Interface mutations in a minibinder designed against ribonuclease VapC

The target was the bacterial ribonuclease VapC: MTVLDASAVLAWLKAEPGAEQVQAALDRGDAVISAVNLAEVLSRFQDAGHDLRAVAQDLEVSGLRTLAFDREGAVESGVLRDVTRAAGLSLGDRACLALGQALGRPVLTADRAWATLGLPGEVTVIR

The starting design was a 64-residue minibinder: MKKISKEELKKIEEKFLEFFKSGDYDILESFFIEVEKYFRKKDDEKAKKFLYQFRLMLFFFAIN

Structure prediction before any mutation:
Amino acid sequence: MTVLDASAVLAWLKAEPGAEQVQAALDRGDAVISAVNLAEVLSRFQDAGHDLRAVAQDLEVSGLRTLAFDREGAVESGVLRDVTRAAGLSLGDRACLALGQALGRPVLTADRAWATLGLPGEVTVIR
Amino acid sequence: MKKISKEELKKIEEKFLEFFKSGDYDILESFFIEVEKYFRKKDDEKAKKFLYQFRLMLFFFAIN
């Protein structure tokens, strides 16, 4: 499985450089996202008045599986705050990292600030 | 009901991205509508996934 943060999904929607890594994960059916990061993605569609339930369903059919943000994710997100503070990572960013750690799986992001993290686990900046 | 070949799907994807990069929403939307008509007649998981993925991209394009 491959964990996507919100920025990776948005880069895919915009067909930006590096989006092909996201496309590959979607095509294999092994792309996952935290519900926190899904909420961030869905918020970008609301400005045009789209039915967000329909958008979420379309994302799922496209190959994106949503995983709940549970208590263990909340604890680890809190633990990550100190080591990610200098890079400016949000709660949503930390929820994504916490999911990657819980699954033992790689994380894809389009946010270059994540490249400076010295965290255990594989984080790839797709650009 | 006919399935779409991998090669045909790739050509459609390439054309969609070409129109997407052109920045012309009307051409992109017109192309998507024709693809949707074509795929609606298929019972093919790849065709369904393609349709939803590019519909999301079209919707997001219209916002930005």

All structures and effects reported here were predicted by computation, and none was measured.

The first candidate, L17F + Q53R, ranked about the same as the starting design, which remained the baseline. In binder helix 3, Gln53 had packed against target Trp12 and Ser62 and hydrogen-bonded to Gln23 and Ser62. Arginine kept the Trp12 and Gln23 contacts but exchanged Ser62 for a bond to the Trp12 backbone. Binder Lys49 lost its bonds to the target backbone, Leu56 gained contact with target Leu13, and Phe17 made no lasting contact. The gains and losses may have cancelled.

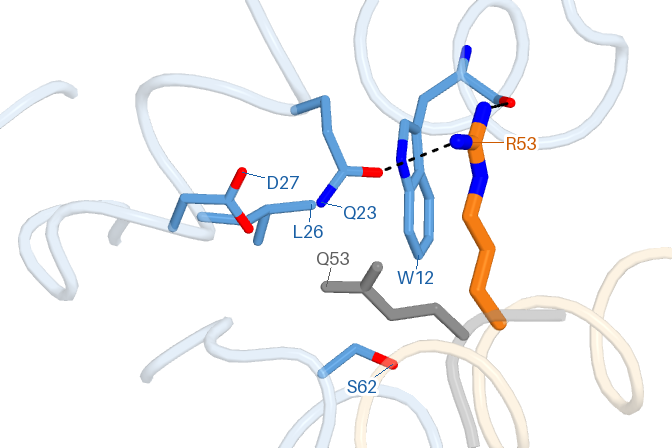
Q53R, with the old side chain in gray, the new one in orange, and target Trp12, Gln23 and Ser62 among the residues in blue. In every panel, a dashed line is a polar contact in that particular model; the description keeps to bonds found in a majority of the models.

Y38F + M57Q made predicted binding stronger and became the baseline. Met57, in binder helix 3, had rested against target Leu13. Glutamine, similar in length but tipped with an amide, preserved that contact while packing against target Trp12 and hydrogen-bonding to its backbone. Binder Gln53 also gained a bond to target Asp27. Position 38 in helix 2 stayed outside the interface, so M57Q seemed the likelier contributor, although it was not tested alone.

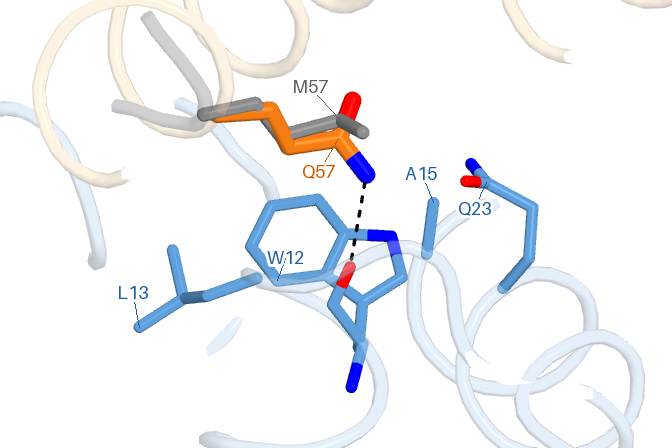
M57Q beside target Trp12, Leu13, Ala15 and Gln23.

With E13R + F19K + L56A + I63A, computed binding went up, and all four mutations were carried forward. Glu13 in binder helix 1 had placed a negative charge near target Asp27. Arginine replaced that likely repulsion with a salt bridge and also lay against target Gln23. In helix 3, Ala56 gave up leucine's packing against target Trp12, Asp58 and Leu59, and Ala63 only grazed target Phe45, Asp47 and His50. Position 19 made no steady contact. The charge reversal may have outweighed the lost packing, but the effects were not separated.

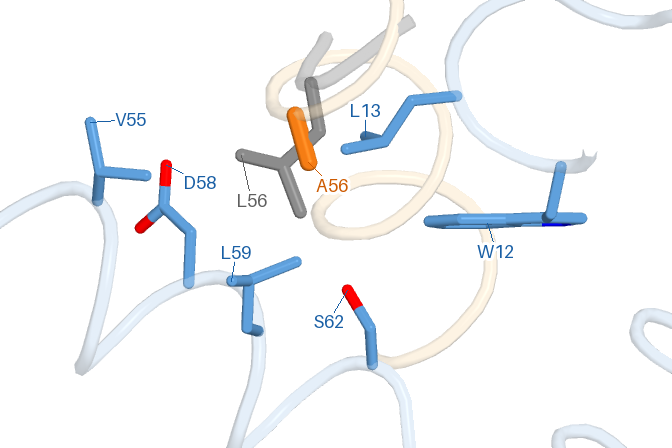
L56A near target Trp12, Leu13, Asp58 and Leu59.

The predicted effect of Q57E + F59I + F60S was strongly negative, and the candidate was discarded. It could not be placed reliably on the target, leaving only the old contacts to interpret. Binder Phe60 had nestled among target Leu10, Leu13, Lys14, Arg44 and Phe45, a space that a small polar serine would probably fail to fill. The other mutations put a charge beside target Trp12 and Leu13 and removed the ring lying against target His50.

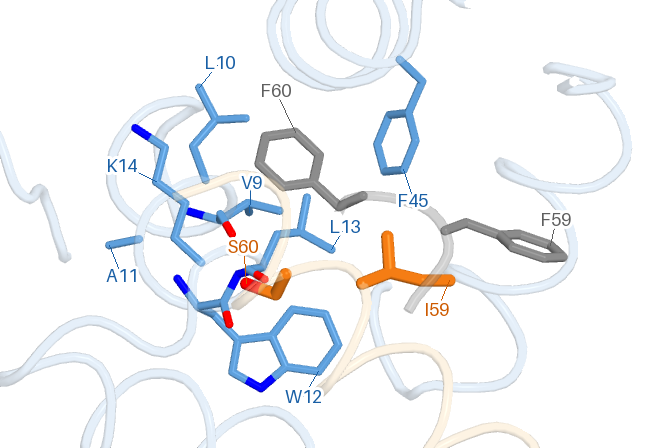
F60S and F59I, overlaid on the baseline pose, with target Leu10, Leu13, Lys14 and Phe45.

R13V + Y52E ranked far worse than the baseline and yielded no dependable binding arrangement. Valine could not reproduce the salt bridge from binder Arg13 to target Asp27. In helix 3, Tyr52 had lain against target Asp58 and Val61, so glutamate would both remove aromatic surface and bring like charges together. Either mutation could have been responsible.

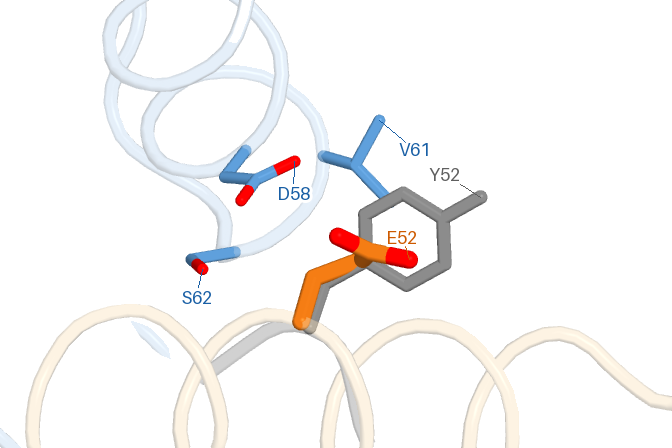
Y52E with target Asp58, Val61 and Ser62.

For R13D + Y52E + A63I + N64Q, predicted binding was much weaker, and the binder's position was again uncertain. In the baseline arrangement, binder Asp13 would face target Asp27 and binder Glu52 would face target Asp58, making repulsion a plausible cause. At the C-terminus, A63I restored a residue that earlier designs had accommodated, and N64Q altered one that had only brushed target Arg44.

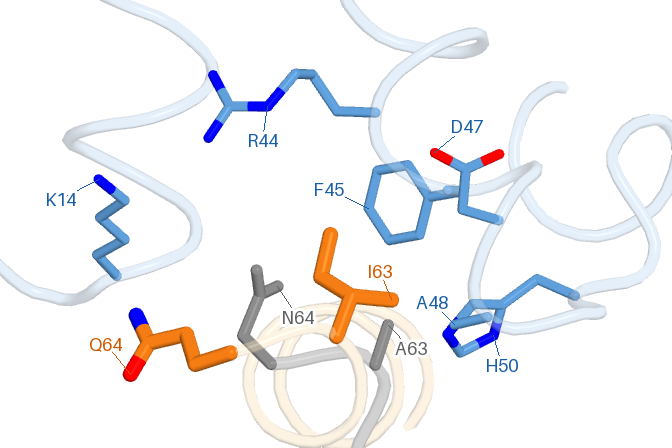
A63I and N64Q near target Arg44, Phe45, Asp47 and His50.

K49Y + A56G + A62G, all in helix 3, was predicted to be very harmful. Binder Lys49 had hydrogen-bonded to the backbone of target Leu26 and Asp27 and leaned on Ser62, whereas tyrosine merely packed against target Val61. Binder Gln53 also lost its bond to target Asp27. The glycines reduced the already light contacts of the alanines and, being flexible, may have destabilized the main binding helix.

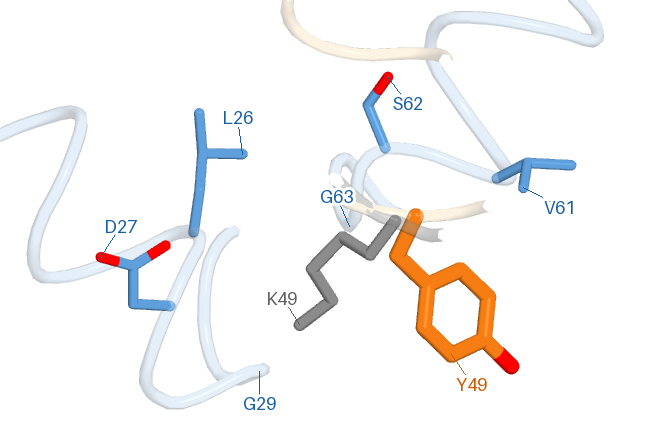
K49Y beside target Leu26, Asp27, Val61 and Ser62.

Computed binding went down sharply with R13P + L17V. Neither new residue engaged the target, so the salt bridge to target Asp27 disappeared. Binder Phe20 also came away from target Lys14 and Ala15, and a new contact between binder Phe61 and Lys14 did not compensate. Proline lacks the backbone NH used in helical hydrogen bonding and may have distorted helix 1.

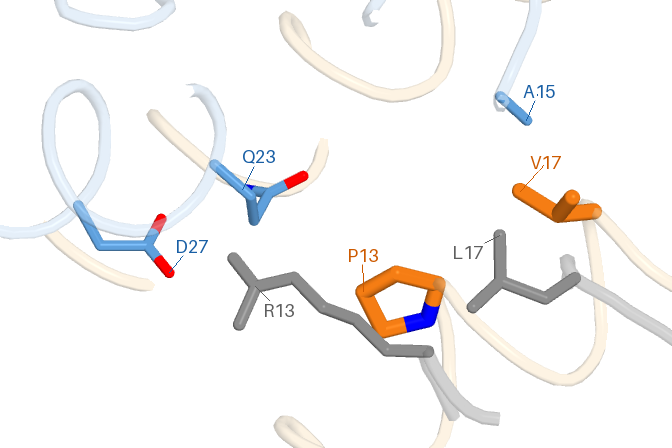
R13P and L17V with target Ala15, Gln23 and Asp27.

The candidate R13K + L17Q + K49R + A56K ranked far worse, and no trustworthy complex emerged. The swaps at binder positions 13 and 49 conserved charge but changed the reach and hydrogen-bonding geometry offered to target Asp27 and its surroundings. Lys56 would introduce a long, charged side chain beside hydrophobic target Trp12, Leu13, Phe45 and Leu59. That was a likely liability, although its share could not be established.

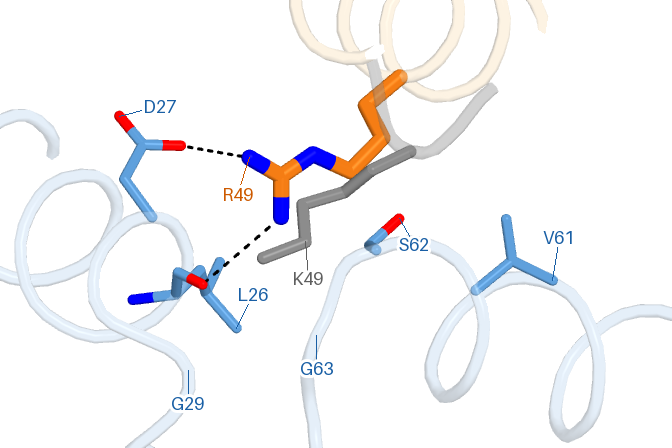
K49R near target Leu26, Asp27, Gly29 and Ser62.

R13W + L17A + F20H + F59Y had a negative predicted effect and was not retained. None of the three new helix 1 residues held a steady contact, which cost the salt bridge to target Asp27 and the packing against target Gln23, Lys14 and Ala15. Binder Phe59 had engaged target His50, but tyrosine only skimmed target Phe45, Val55 and Asp58, while binder Tyr25 met His50 instead. The disengagement of helix 1 probably contributed.

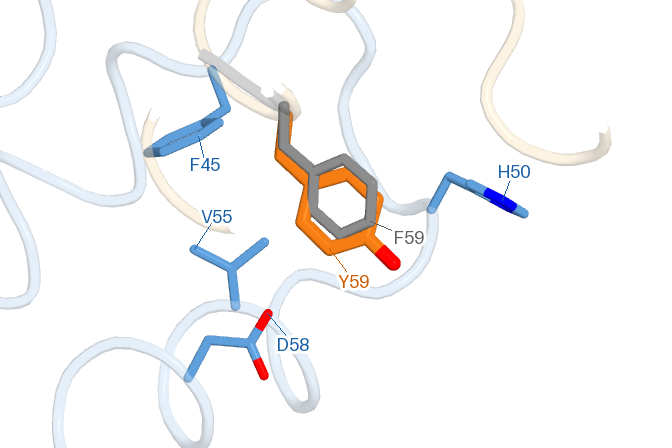
F59Y among target Phe45, His50, Val55 and Asp58.

Predicted binding was far weaker for Q53V + Q57L, which had no reliable placement. Binder Gln53 had hydrogen-bonded to target Gln23, Asp27 and Ser62, and binder Gln57 to the backbone of target Trp12. Hydrocarbon side chains cannot make such bonds. Because nonpolar Met57 had been compatible with the starting complex, the loss of polarity at position 53, or at both positions together, was the more plausible explanation.

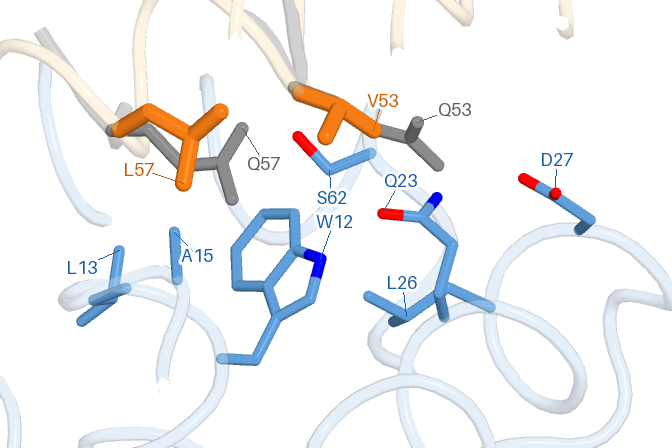
Q53V and Q57L, superimposed on the baseline pose, with target Trp12, Leu13, Gln23, Asp27 and Ser62.

L17I + A63V was predicted to be harmless but brought no clear gain, so the baseline stood. Valine at binder position 63 packed against target Phe45 and Asp47, which alanine had only grazed, and binder Asn64 gained a hydrogen bond to the backbone of target Arg44. Ile17 lost leucine's faint contact with target Ala15. The added C-terminal contacts thus did not translate into a better rank.

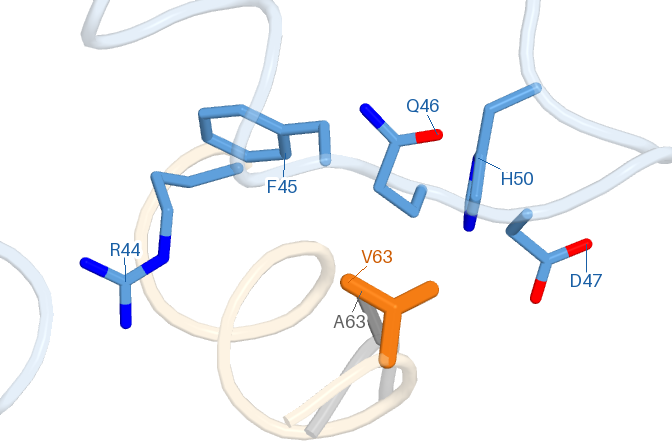
A63V beside target Arg44, Phe45, Asp47 and His50.

With R13H + Q53N + R55N + F60Q, computed binding fell steeply, and the binding mode was left unresolved. The mutations removed the binder arginines that paired with target Asp27 and Asp58 and shortened the amide side chain that reached target Gln23. They also replaced the ring seated among target Leu10, Leu13 and Phe45 with a polar group. With so much altered, no single loss could be blamed.

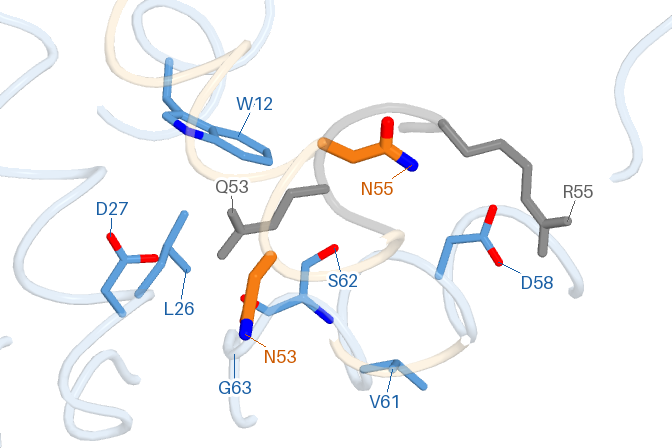
Q53N and R55N, laid onto the baseline pose, with target Trp12, Asp27, Asp58 and Ser62.

K15E + Y52H + F59S ranked better and was adopted as the baseline. Binder His52 retained tyrosine's packing against target Asp58 and Val61 and its backbone bond to Ser62. Binder Ser59 gave up the ring contact with target His50 but kept the backbone hydrogen bond, while Glu15 stayed clear of the target. Binder Arg55, Ala56 and Ala63 gained packing against target Asp58, Trp12 and His50, respectively. The smaller side chains may have let helix 3 settle closer.

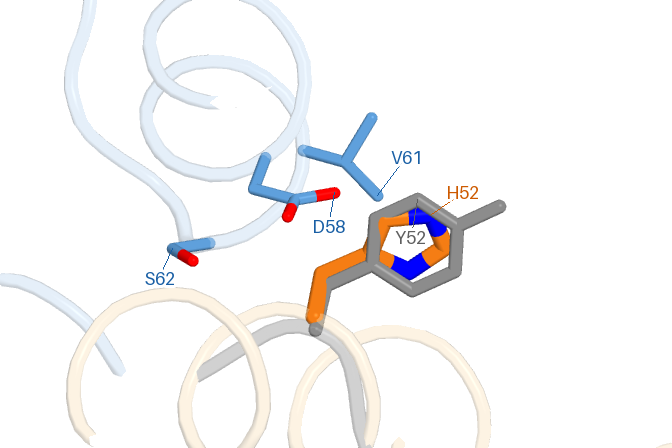
Y52H alongside target Asp58, Val61 and Ser62.

Against this baseline, R13F + H52F + A63V had a large negative predicted effect and gave no credible pose. Phe13 could not form the salt bridge to target Asp27, and Phe52 offered target Asp58 a ring without the polar atoms of histidine or tyrosine. Valine had been tolerated at position 63 earlier, but binder Ala63 now sat against target Phe45 and His50 with a backbone bond to Asp47, possibly leaving less room.

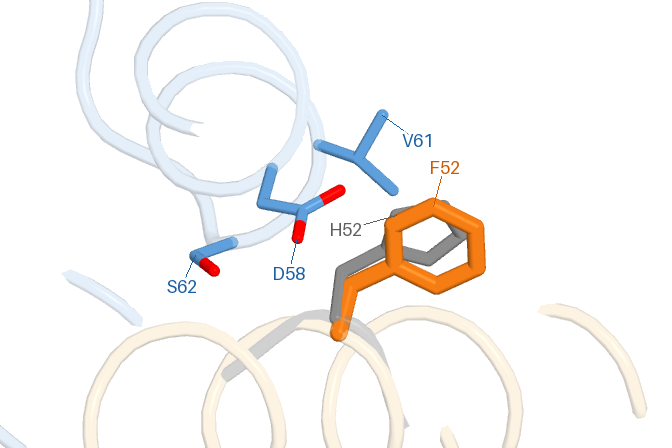
H52F near target Asp58, Val61 and Ser62.

I27V + F50M made predicted binding much stronger, and both mutations were kept. Neither binder position 27 in helix 2 nor position 50 in helix 3 had a steady target contact before or after, so the contacts did not explain the result. Both mutations trimmed hydrophobic side chains and might have adjusted how the binder's helices fitted together.

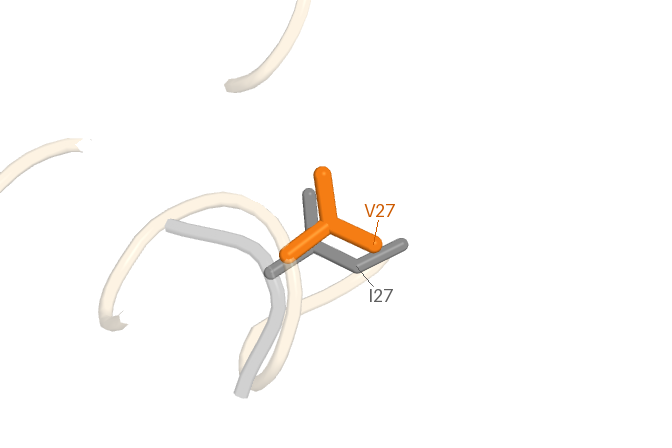
I27V in the binder, with no target residue close enough to be drawn.

F20E + K49Q + H52S + A56M was predicted to be highly harmful and was rejected. Binder Met56 reached target Phe45, Val55, Asp58 and Leu59 in addition to Trp12, and Gln49 and Ser52 both found hydrogen-bond partners. However, Gln49 lacked lysine's bond to the target Asp27 backbone, and Glu20 only brushed the surface that Phe20 had covered. Binder Arg55 also lost its salt bridge to target Asp58, and Ser59 its bond to target His50. The bulkier methionine may have shifted helix 3, although it was not tested separately.

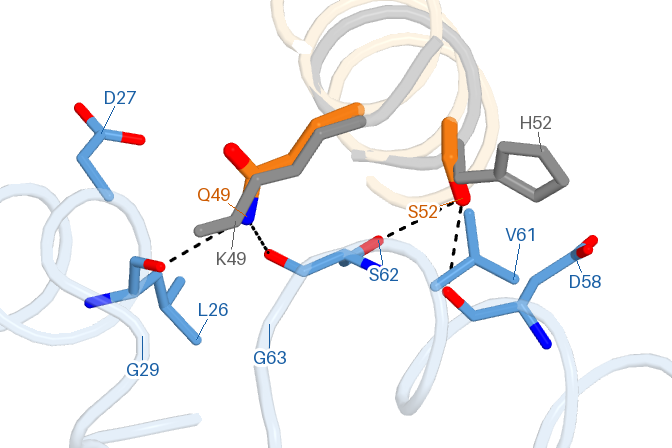
K49Q and H52S with target Leu26, Asp27, Asp58, Val61 and Ser62.

Computed binding went up with K2M + F20L + K21R + K42V, which became the baseline. In binder helix 1, Lys21 had scarcely reached target Ala15, whereas arginine packed against it and hydrogen-bonded to its backbone. Leu20 kept a hydrophobic contact with Ala15 but released target Lys14. Loop positions 2 and 42 stayed off the interface. The new arginine contact was a plausible, though unisolated, source of the gain.

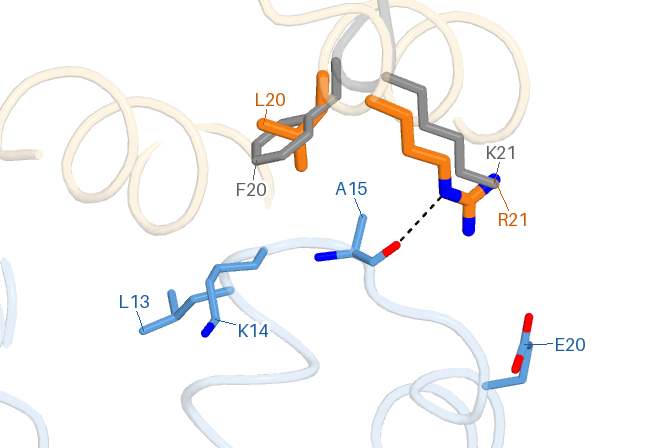
F20L and K21R beside target Leu13, Lys14, Ala15 and Glu20.

That candidate was the best overall and ranked far better than the starting design, with a confidently predicted interface. It carried K2M + E13R + K15E + F19K + F20L + K21R + I27V + Y38F + K42V + F50M + Y52H + L56A + M57Q + F59S + I63A.

Its sequence was: MMKISKEELKKIREEFLEKLRSGDYDVLESFFIEVEKFFRKVDDEKAKKMLHQFRAQLSFFAAN

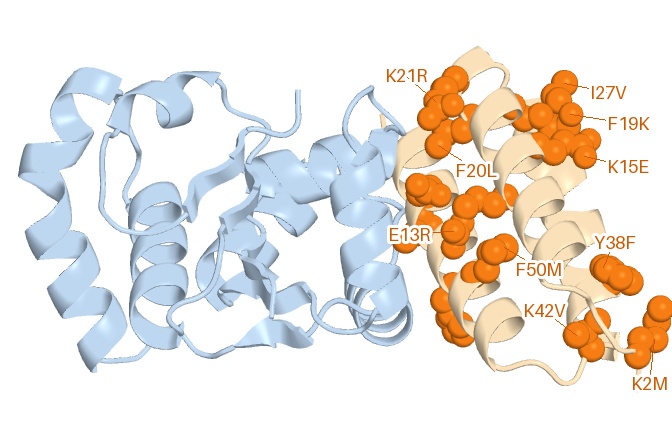
The whole final complex, with the target in pale blue, the binder in pale orange and the side chains that differ from the start as orange spheres.

Overall, the predictions favored an interface carried by binder helix 3, with a large hydrophobic residue, Phe60, set among target Leu10, Leu13 and Phe45. They favored long hydrogen-bonding side chains at binder positions 49, 53 and 57: lysine for the backbone of target Leu26 and Asp27, glutamine for target Gln23, Asp27 and Ser62, and glutamine again for the target Trp12 backbone. Target Asp58 was met by a positive charge at binder position 55 and a ring bearing polar atoms at 52. Small residues sufficed at binder positions 56, 59 and 63.

On helix 1, the predictions favored Arg13 opposite target Asp27, together with a hydrophobic residue at 20 and arginine at 21 beside target Ala15. Away from the interface, they favored binder Val27 and Met50 as a pair. Because mutations came in groups, the features to avoid were inferred from combinations: acidic residues facing target Asp27 or Asp58, replacement of binder Arg13 or Lys49, a polar residue at 60, nonpolar residues at both 53 and 57, and proline or glycine within the contacting helices.